# Side-chain swaps in an antibody Fv against a formylglycine-generating enzyme family protein

The surface covered by this antibody Fv combined a helix, bearing both aliphatic and polar side chains, with a neighbouring strand and several loops. It belonged to a formylglycine-generating enzyme family protein from Actinomycetes. All structures and binding effects described here were computed, not measured.

Target sequence: MPVTGLALLEAAQLSAEMGGRLPTSAEWEWMASRGGHRRFPWGDTEPVPGTANLRGFGPCRATPVTAHPAGRTPEGLWDVGGNVWEWTTAPWRRDRIALLRGGSYHSLVQYACCAHANDVPGHLSSPGIGIRPVRLVGGVA

Starting Fv sequences: VH: QVQLVQSGAEVKKPGASVKVSCKAFGYTFTILQIHWVRQAPGQGLEWVGWINPKRGRTKYAQKFQGRVTMTRDTSISTAYMELSRLRSDDTAVYYCARADFLGFVFSLGVWGQGTMVTVSS VL: DIQMTQSPSSVSASVGDRVTIACRASQDILIYLNWYQQRPGKAPQLLIYAADNLHSGVPSRFSGSGSGTDFTLTINSLQPEDFATYYCQQSKQFPWTFGGGTKLEIK

This is the structural model for those sequences.
Amino acid sequence: MPVTGLALLEAAQLSAEMGGRLPTSAEWEWMASRGGHRRFPWGDTEPVPGTANLRGFGPCRATPVTAHPAGRTPEGLWDVGGNVWEWTTAPWRRDRIALLRGGSYHSLVQYACCAHANDVPGHLSSPGIGIRPVRLVGGVA
Amino acid sequence: QVQLVQSGAEVKKPGASVKVSCKAFGYTFTILQIHWVRQAPGQGLEWVGWINPKRGRTKYAQKFQGRVTMTRDTSISTAYMELSRLRSDDTAVYYCARADFLGFVFSLGVWGQGTMVTVSS
Amino acid sequence: DIQMTQSPSSVSASVGDRVTIACRASQDILIYLNWYQQRPGKAPQLLIYAADNLHSGVPSRFSGSGSGTDFTLTINSLQPEDFATYYCQQSKQFPWTFGGGTKLEIK
Repeated sequence: MPVTGLALLEAAQLSAEMGGRLPTSAEWEWMASRGGHRRFPWGDTEPVPGTANLRGFGPCRATPVTAHPAGRTPEGLWDVGGNVWEWTTAPWRRDRIALLRGGSYHSLVQYACCAHANDVPGHLSSPGIGIRPVRLVGGVA
Repeated sequence: QVQLVQSGAEVKKPGASVKVSCKAFGYTFTILQIHWVRQAPGQGLEWVGWINPKRGRTKYAQKFQGRVTMTRDTSISTAYMELSRLRSDDTAVYYCARADFLGFVFSLGVWGQGTMVTVSS
Repeated sequence: DIQMTQSPSSVSASVGDRVTIACRASQDILIYLNWYQQRPGKAPQLLIYAADNLHSGVPSRFSGSGSGTDFTLTINSLQPEDFATYYCQQSKQFPWTFGGGTKLEIK
């Protein structure tokens, strides 16, 4: 199950405590699209049932992070599109406004596009918002 | 006003331990990490580690691993740093500082006044 | 570990001068760079966060710039209270590390 229910400050603290940090929005997008080469994390095709946990495609709740193998990136990352939104930072923007990426189990398909970001207040938390920390050595969170 | 107030100067012999306190005022103690930074006389700043006051989790710089223990008492909004098996090169001012989250970056935004720990035979 | 190198280690200047202090990281730290001012006998104080943002109450004669590995602190029109030691610090990853400091002295 994804880690969810954290506001931005807690998410940033937990990511740092785990030996990483929250990704920047640009880093997340590069990871999701491999530098702009695909529309969705899984490729350029519209999702079908089983691809990702999105509105109308899943159980209206978060699922285990291994539940959707067809939604993996070609590099093997799970649930980059759908399941839960993921906190990212935008250090060049006001510190009270952060960016969510990837979409959640409540999201329409377009919110899972690699390029899509939602501006949200940093105090927001929900079961549909989680984290994908960046590791500093040898890893992608 | 937000401030961190530390315990007074300590003089110790080699092999002893010291415990420095850091009492927080003017904010909710549990929401931000407390970091410890030391400064030997005439020298620069050296990060020792942090404690998350809500959960009590800690991380220490490798150099201090096994000799430093950071704790807190949330009922009195106080963090503690204990350094054991003291050596003469542990002589320094020890600061506590609060890690603020500003512009998506952690920064040491509030500092205690410092506690001089002198280790001499 | 990320090493932070400051230059110069000291500088002598007069009131009204413009002073520039450099800080270099041993690897890319994006904009996760802070500057602190420490007056003699006092605790450090946060001066600039996230490379170029002035902390609350810091006069506009201070400015920061840079990203990646090379960063600069600039003080325009020095005042008597600016004679202090300045430290850069990265907060991209633990252990957090400081530069060696730059002591700004009155000429």

Binder residues are labelled heavy or light, and numbering runs sequentially along each chain instead of following an antibody scheme. Each design was made from the baseline, meaning the best design up to that point, and compared with it.

## Light I31L

Swapping isoleucine for leucine in CDR-L1, light I31L, left predicted binding essentially unchanged. Light Ile31 rested against target Pro91, and leucine kept that contact while also reaching target Trp92. Elsewhere, light Lys92 came against target Arg21. The two isomers are similarly hydrophobic and apparently served this target loop about equally well. The starting design remained the baseline.

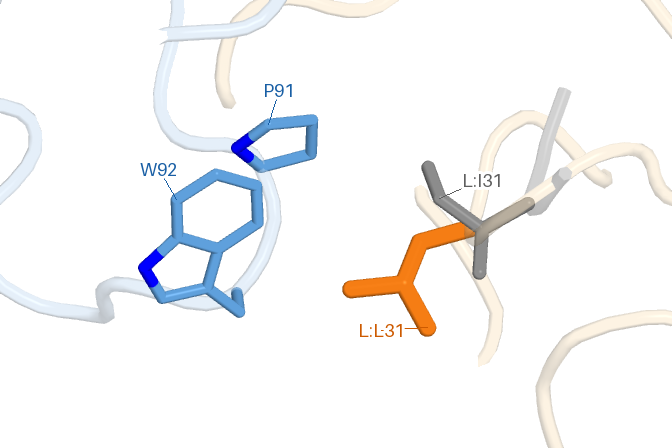
Light I31L beside target Pro91 and Trp92, with the old side chain in gray, the new one in orange and target residues in blue. Here and below, any dashes link polar atoms that lie close in one sampled model; the description keeps to bonds found in a majority of the models.

## Heavy F104G

The design carrying heavy F104G, in CDR-H3, ranked about level with the baseline. The phenylalanine had spread across target Leu8, Thr89, Ala90, Pro91 and Ala98, whereas glycine only grazed target Thr89 and Ile97. That so much contact could go without a penalty suggested that the ring brought little net benefit. The swap was not kept.

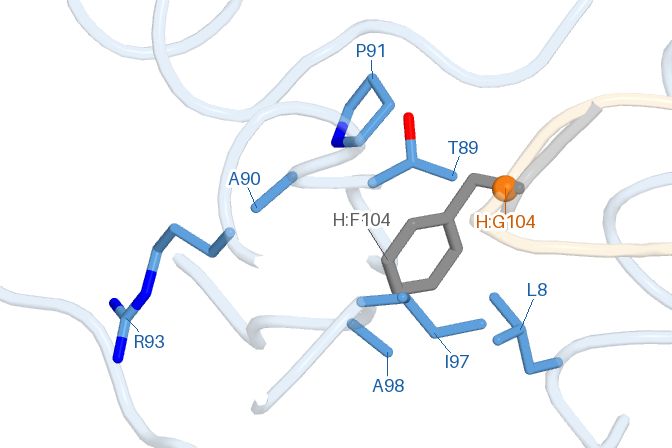
Heavy F104G with target Leu8, Thr89, Ala90, Pro91, Arg93, Ile97 and Ala98.

## Heavy S107M

Heavy S107M, also in CDR-H3, was expected neither to help nor to hurt. Neither the small polar serine nor the longer, hydrophobic methionine held a consistent contact with the target, which probably explained the indifference. New contacts did appear elsewhere, between heavy Phe104 and target Arg96 and between light Ile31 and target Trp92, but brought no evident advantage. Serine stayed.

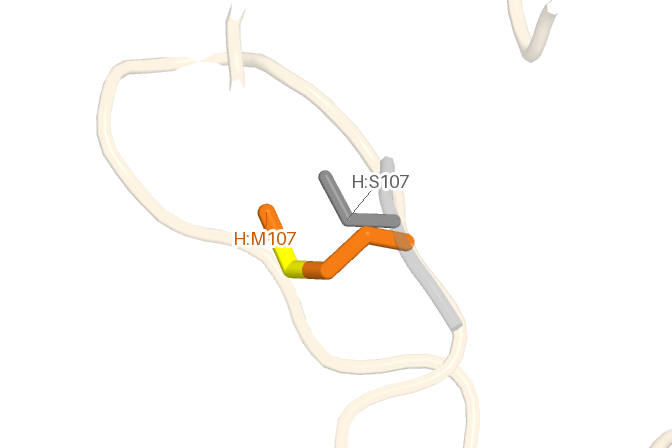
Heavy S107M, with no target residue near enough to be drawn.

## Heavy Q33F

In CDR-H1, heavy Q33F was expected to enhance affinity. Glutamine had formed a hydrogen bond with target Glu17. Phenylalanine gave up that bond and lay against both Gln13 and Glu17, one turn apart on the target helix. Nearby, heavy Arg55 gained a salt bridge to target Glu17 and heavy Arg57 settled against the same residue, while light Lys92 met target Arg21.

Glutamine and glutamate have methylene groups beneath their polar tips, and covering these with a nonpolar ring may have been worth more than the lost hydrogen bond. This design became the baseline.

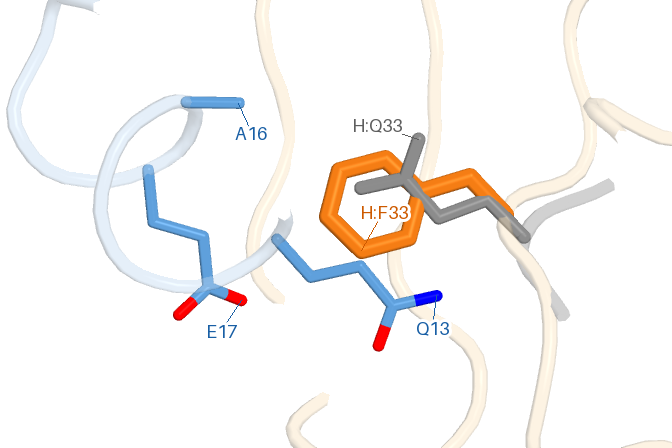
Heavy Q33F next to target Gln13, Ala16 and Glu17.

## Light I31L on the heavy Phe33 background

With heavy Phe33 in place, light I31L again made no appreciable difference to predicted binding. As before, leucine touched target Trp92 in addition to the target Pro91 contact that isoleucine already made. Reaching the tryptophan in this way thus went unrewarded on both backgrounds, and light Ile31 was retained.

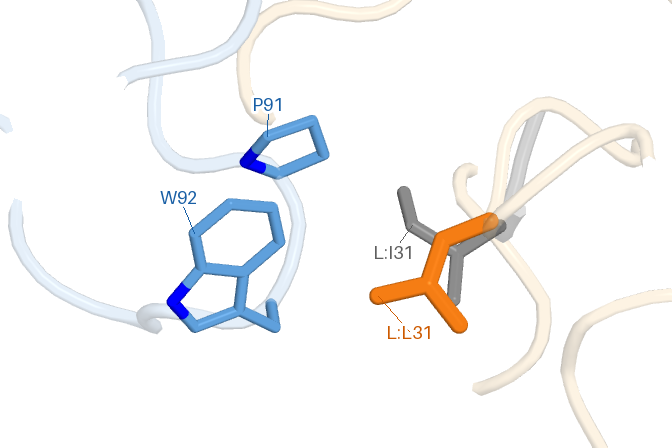
Light I31L shown with target Pro91 and Trp92.

## Heavy F106W

Enlarging a CDR-H3 aromatic through heavy F106W produced a design of about the same rank. Phenylalanine and tryptophan both sat on Leu9, Ala12 and Gln13 of the target helix. There appeared to be room for the indole, but it found no new partner, and the smaller ring probably already covered the useful surface. The baseline did not change.

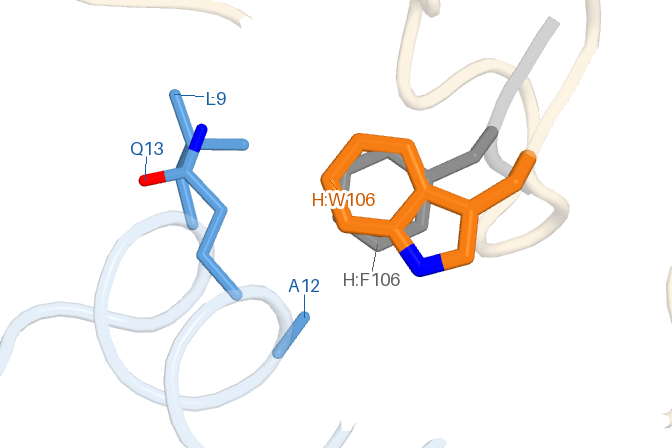
Heavy F106W against target Leu9, Ala12 and Gln13.

## Light K92D

Predicted binding improved with light K92D, a charge reversal in CDR-L3. The lysine had lain against target Arg21, putting two positive charges close together. Aspartate formed salt bridges with target Arg21 and Arg135, made a backbone hydrogen bond with the former and fitted closely against the latter. Light Tyr32 also gained contact with target Thr24, and light Gln93 with target Arg135.

The likely explanation was electrostatic: a single swap removed a repulsion and supplied a carboxylate where both target arginines could share it. Light Asp92 was carried forward alongside heavy Phe33.

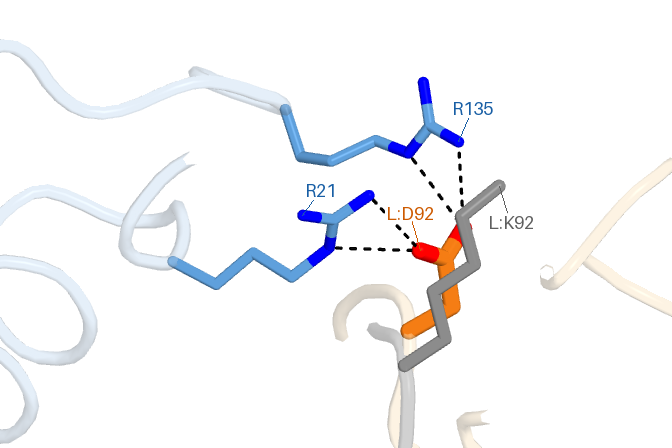
Light K92D with target Arg21 and Arg135.

## Heavy L32S

Heavy L32S, in CDR-H1, was expected to leave affinity much as it was. Leucine had made a hydrophobic contact with target Leu9, while the shorter serine merely brushed target Gln13. In the baseline, heavy Phe101 and Phe106 also covered target Leu9, which may have made the contribution of heavy Leu32 dispensable. The swap was set aside.

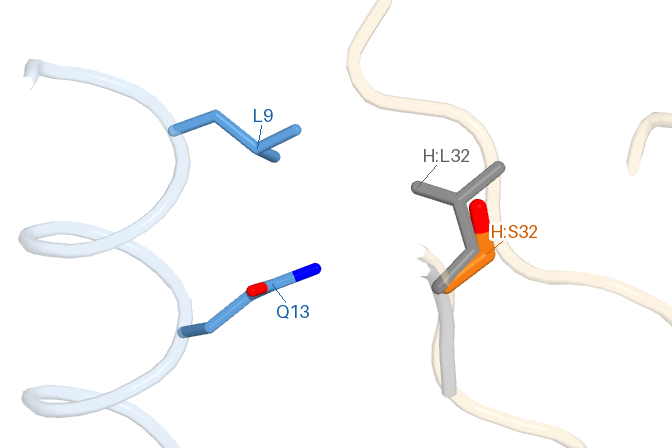
Heavy L32S near target Leu9 and Gln13.

## Heavy F101D

The CDR-H3 swap heavy F101D ranked lower than the baseline. Phenylalanine had covered the nonpolar patch formed by target Leu8, Leu9 and Ala12, and aspartate kept no stable contact with the target. The Fv also shifted its pose: heavy Phe106 left target Leu9 and Ala12 and met target Pro91, and heavy Phe104 lost target Thr89.

New contacts of heavy Phe33 with target Ala16 and light Asn53 with target Trp92 did not compensate. A short, charged side chain is a poor partner for leucine and alanine, and the ring probably also helped to seat CDR-H3 on the helix. Heavy Phe101 stayed.

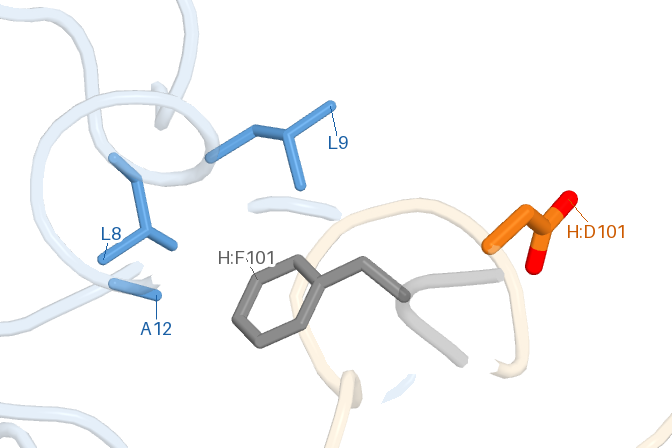
Heavy F101D beside target Leu8, Leu9 and Ala12.

## Heavy F104K

Predicted binding held steady when heavy F104K put a positive charge in CDR-H3. Of the ring's former partners, lysine kept only target Thr89. It added hydrogen bonds to the backbone of target Arg93 and Asp95 and a salt bridge with that aspartate, while light Gln93 lost contact with target Arg135.

Polar bonds at a protein surface compete with water, so the new ones may have done little more than repay the cost of desolvating the lysine. The design was not adopted.

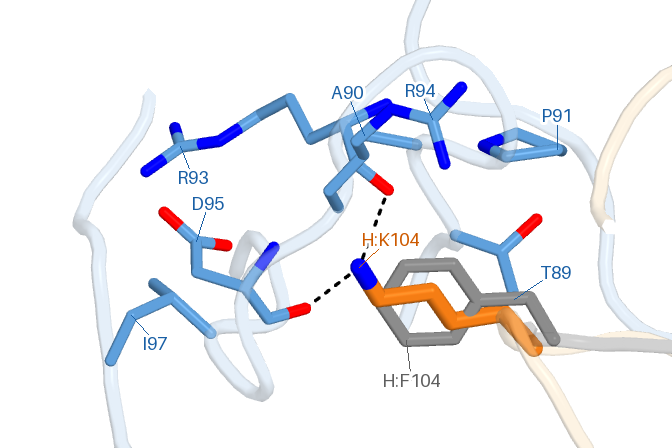
Heavy F104K among target Thr89, Ala90, Pro91, Arg93, Arg94, Asp95 and Ile97.

## Heavy F101I

Heavy F101I was expected to reduce affinity. Isoleucine still touched target Leu9 but no longer reached target Leu8 or Ala12 as phenylalanine had, and heavy Phe106 lost its own contact with target Leu9. Taken with the aspartate design, this suggested that hydrophobic character alone was not enough at this CDR-H3 position. The side chain seemed to need the reach and breadth to span the patch, and the baseline kept its phenylalanine.

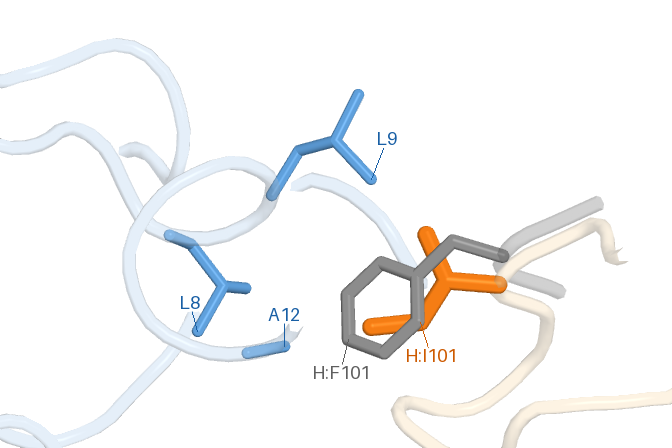
Heavy F101I facing target Leu8, Leu9 and Ala12.

## Heavy F104A

With heavy F104A, the design ranked higher. The ring's broad footprint on target Leu8, Thr89, Ala90, Pro91 and Ala98 gave way to a compact contact between the alanine and target Thr89 and Ile97.

Removing bulk could not be the whole explanation, since glycine had been neutral, though on an earlier baseline. One reading was that a methyl group fitted against residues that glycine only skimmed, without the cost of accommodating phenylalanine or lysine. Alanine also restrains a loop backbone more than glycine does. Heavy Ala104 joined heavy Phe33 and light Asp92 in the baseline.

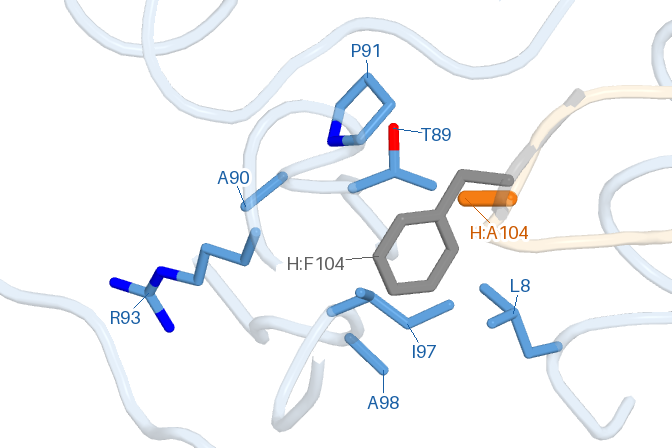
Heavy F104A with target Leu8, Thr89, Ala90, Pro91, Arg93, Ile97 and Ala98.

## Heavy F33Y

Adding a hydroxyl in CDR-H1 through heavy F33Y reduced predicted binding. Like phenylalanine, tyrosine lay against target Gln13 and Glu17, and it also formed a hydrogen bond to the glutamate. Heavy Arg57 gained a salt bridge with target Glu17, but heavy Arg55 lost both its salt bridge and its close contact there. The backbone hydrogen bond between light Asp92 and target Arg21 disappeared too.

The hydroxyl may have been costly to bury or may have disturbed the polar groups around the glutamate. Both glutamine and tyrosine hydrogen-bonded to target Glu17 from this position, and both ranked below phenylalanine, which was retained.

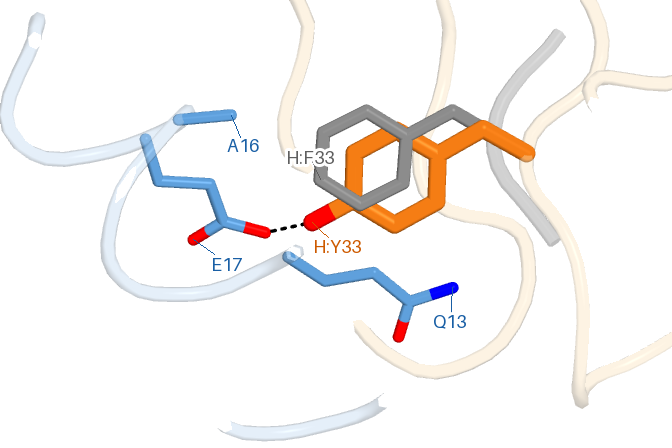
Heavy F33Y alongside target Gln13, Ala16 and Glu17.

## Heavy L32Y

No clear change in predicted affinity followed heavy L32Y. Tyrosine took over the leucine's contact with target Leu9. Heavy Ala104 additionally reached target Pro91, while heavy Arg55 eased away from target Glu17 and light Asp92 lost its backbone hydrogen bond to target Arg21. With serine and tyrosine each matching leucine, this CDR-H1 position appeared tolerant of both size and polarity. The baseline stood.

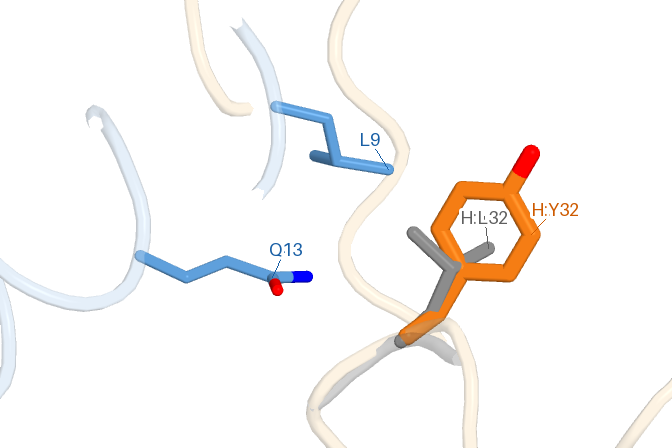
Heavy L32Y with target Leu9 and Gln13.

## Heavy R55Y

Heavy R55Y, in CDR-H2, ranked roughly alongside the baseline. Arginine had lain against target Glu17 and formed a salt bridge with it, whereas tyrosine made no lasting target contact. However, heavy Arg57 picked up a salt bridge to the same glutamate, and heavy Asn52 drew close against it.

These neighbours plausibly made up for the loss. The result also suggested that the similar exchange of arginines in heavy F33Y did not by itself explain that design's lower rank. Heavy Arg55 remained.

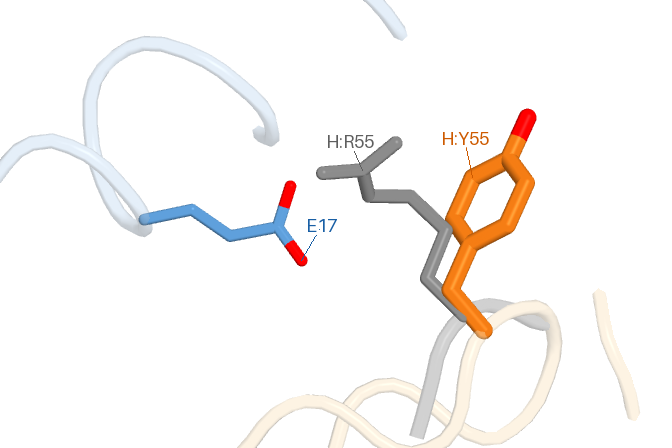
Heavy R55Y near target Glu17.

## Heavy I31T

The CDR-H1 swap heavy I31T was expected to have little effect on affinity. Isoleucine and threonine made the same backbone hydrogen bond with target Gln13, an interaction that probably depended little on which side chain the binder carried. Heavy Ala104 gained contact with target Pro91, and heavy Arg55 no longer pressed against target Glu17. The swap was not carried forward.

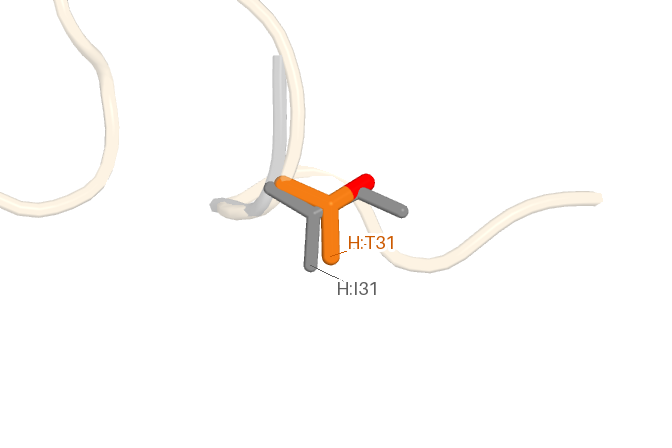
Heavy I31T, with no target residue close enough to appear.

## The final design

The best design overall was heavy Q33F + heavy F104A + light K92D. It ranked far higher than the starting Fv, and its interface was predicted with confidence.

Final Fv sequences: VH: QVQLVQSGAEVKKPGASVKVSCKAFGYTFTILFIHWVRQAPGQGLEWVGWINPKRGRTKYAQKFQGRVTMTRDTSISTAYMELSRLRSDDTAVYYCARADFLGAVFSLGVWGQGTMVTVSS VL: DIQMTQSPSSVSASVGDRVTIACRASQDILIYLNWYQQRPGKAPQLLIYAADNLHSGVPSRFSGSGSGTDFTLTINSLQPEDFATYYCQQSDQFPWTFGGGTKLEIK

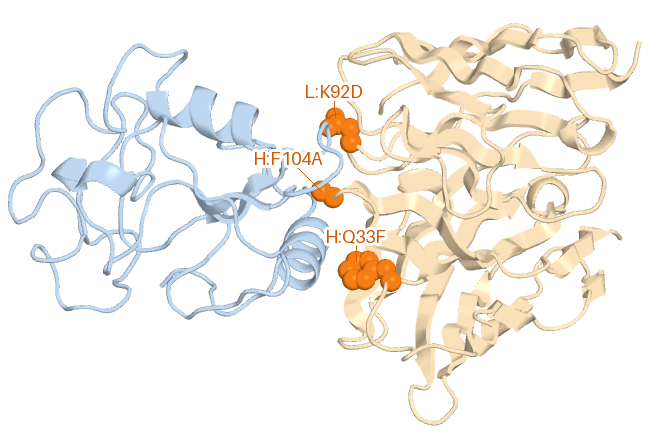
The whole final complex, with the target in pale blue, the binder in pale orange and the side chains that differ from the start as orange spheres.

## What this target wanted from a binder

Along the target helix, the predictions favoured aromatic cover. Heavy Phe101 spanned target Leu8, Leu9 and Ala12, and heavy Phe33 lay across target Gln13 and Glu17. Heavy position 106 accepted either phenylalanine or tryptophan over target Leu9, Ala12 and Gln13.

Beside target Arg21 and Arg135, they favoured a negative charge, supplied by light Asp92. Target Glu17 had a positive partner in CDR-H2, a role that either heavy Arg55 or Arg57 seemed able to fill. Against target Thr89 and Ile97, a small alanine was preferred at heavy position 104, where glycine and lysine did no better than phenylalanine. Heavy positions 31, 32 and 107 and light position 31 were indifferent to the swaps tried.

The predictions argued against an acidic or smaller aliphatic side chain at heavy 101, a polar tip at heavy 33 and a positive charge at light 92. Added contacts alone often left the rank where it was, and the favoured side chains were those that matched the local shape and charge of the target.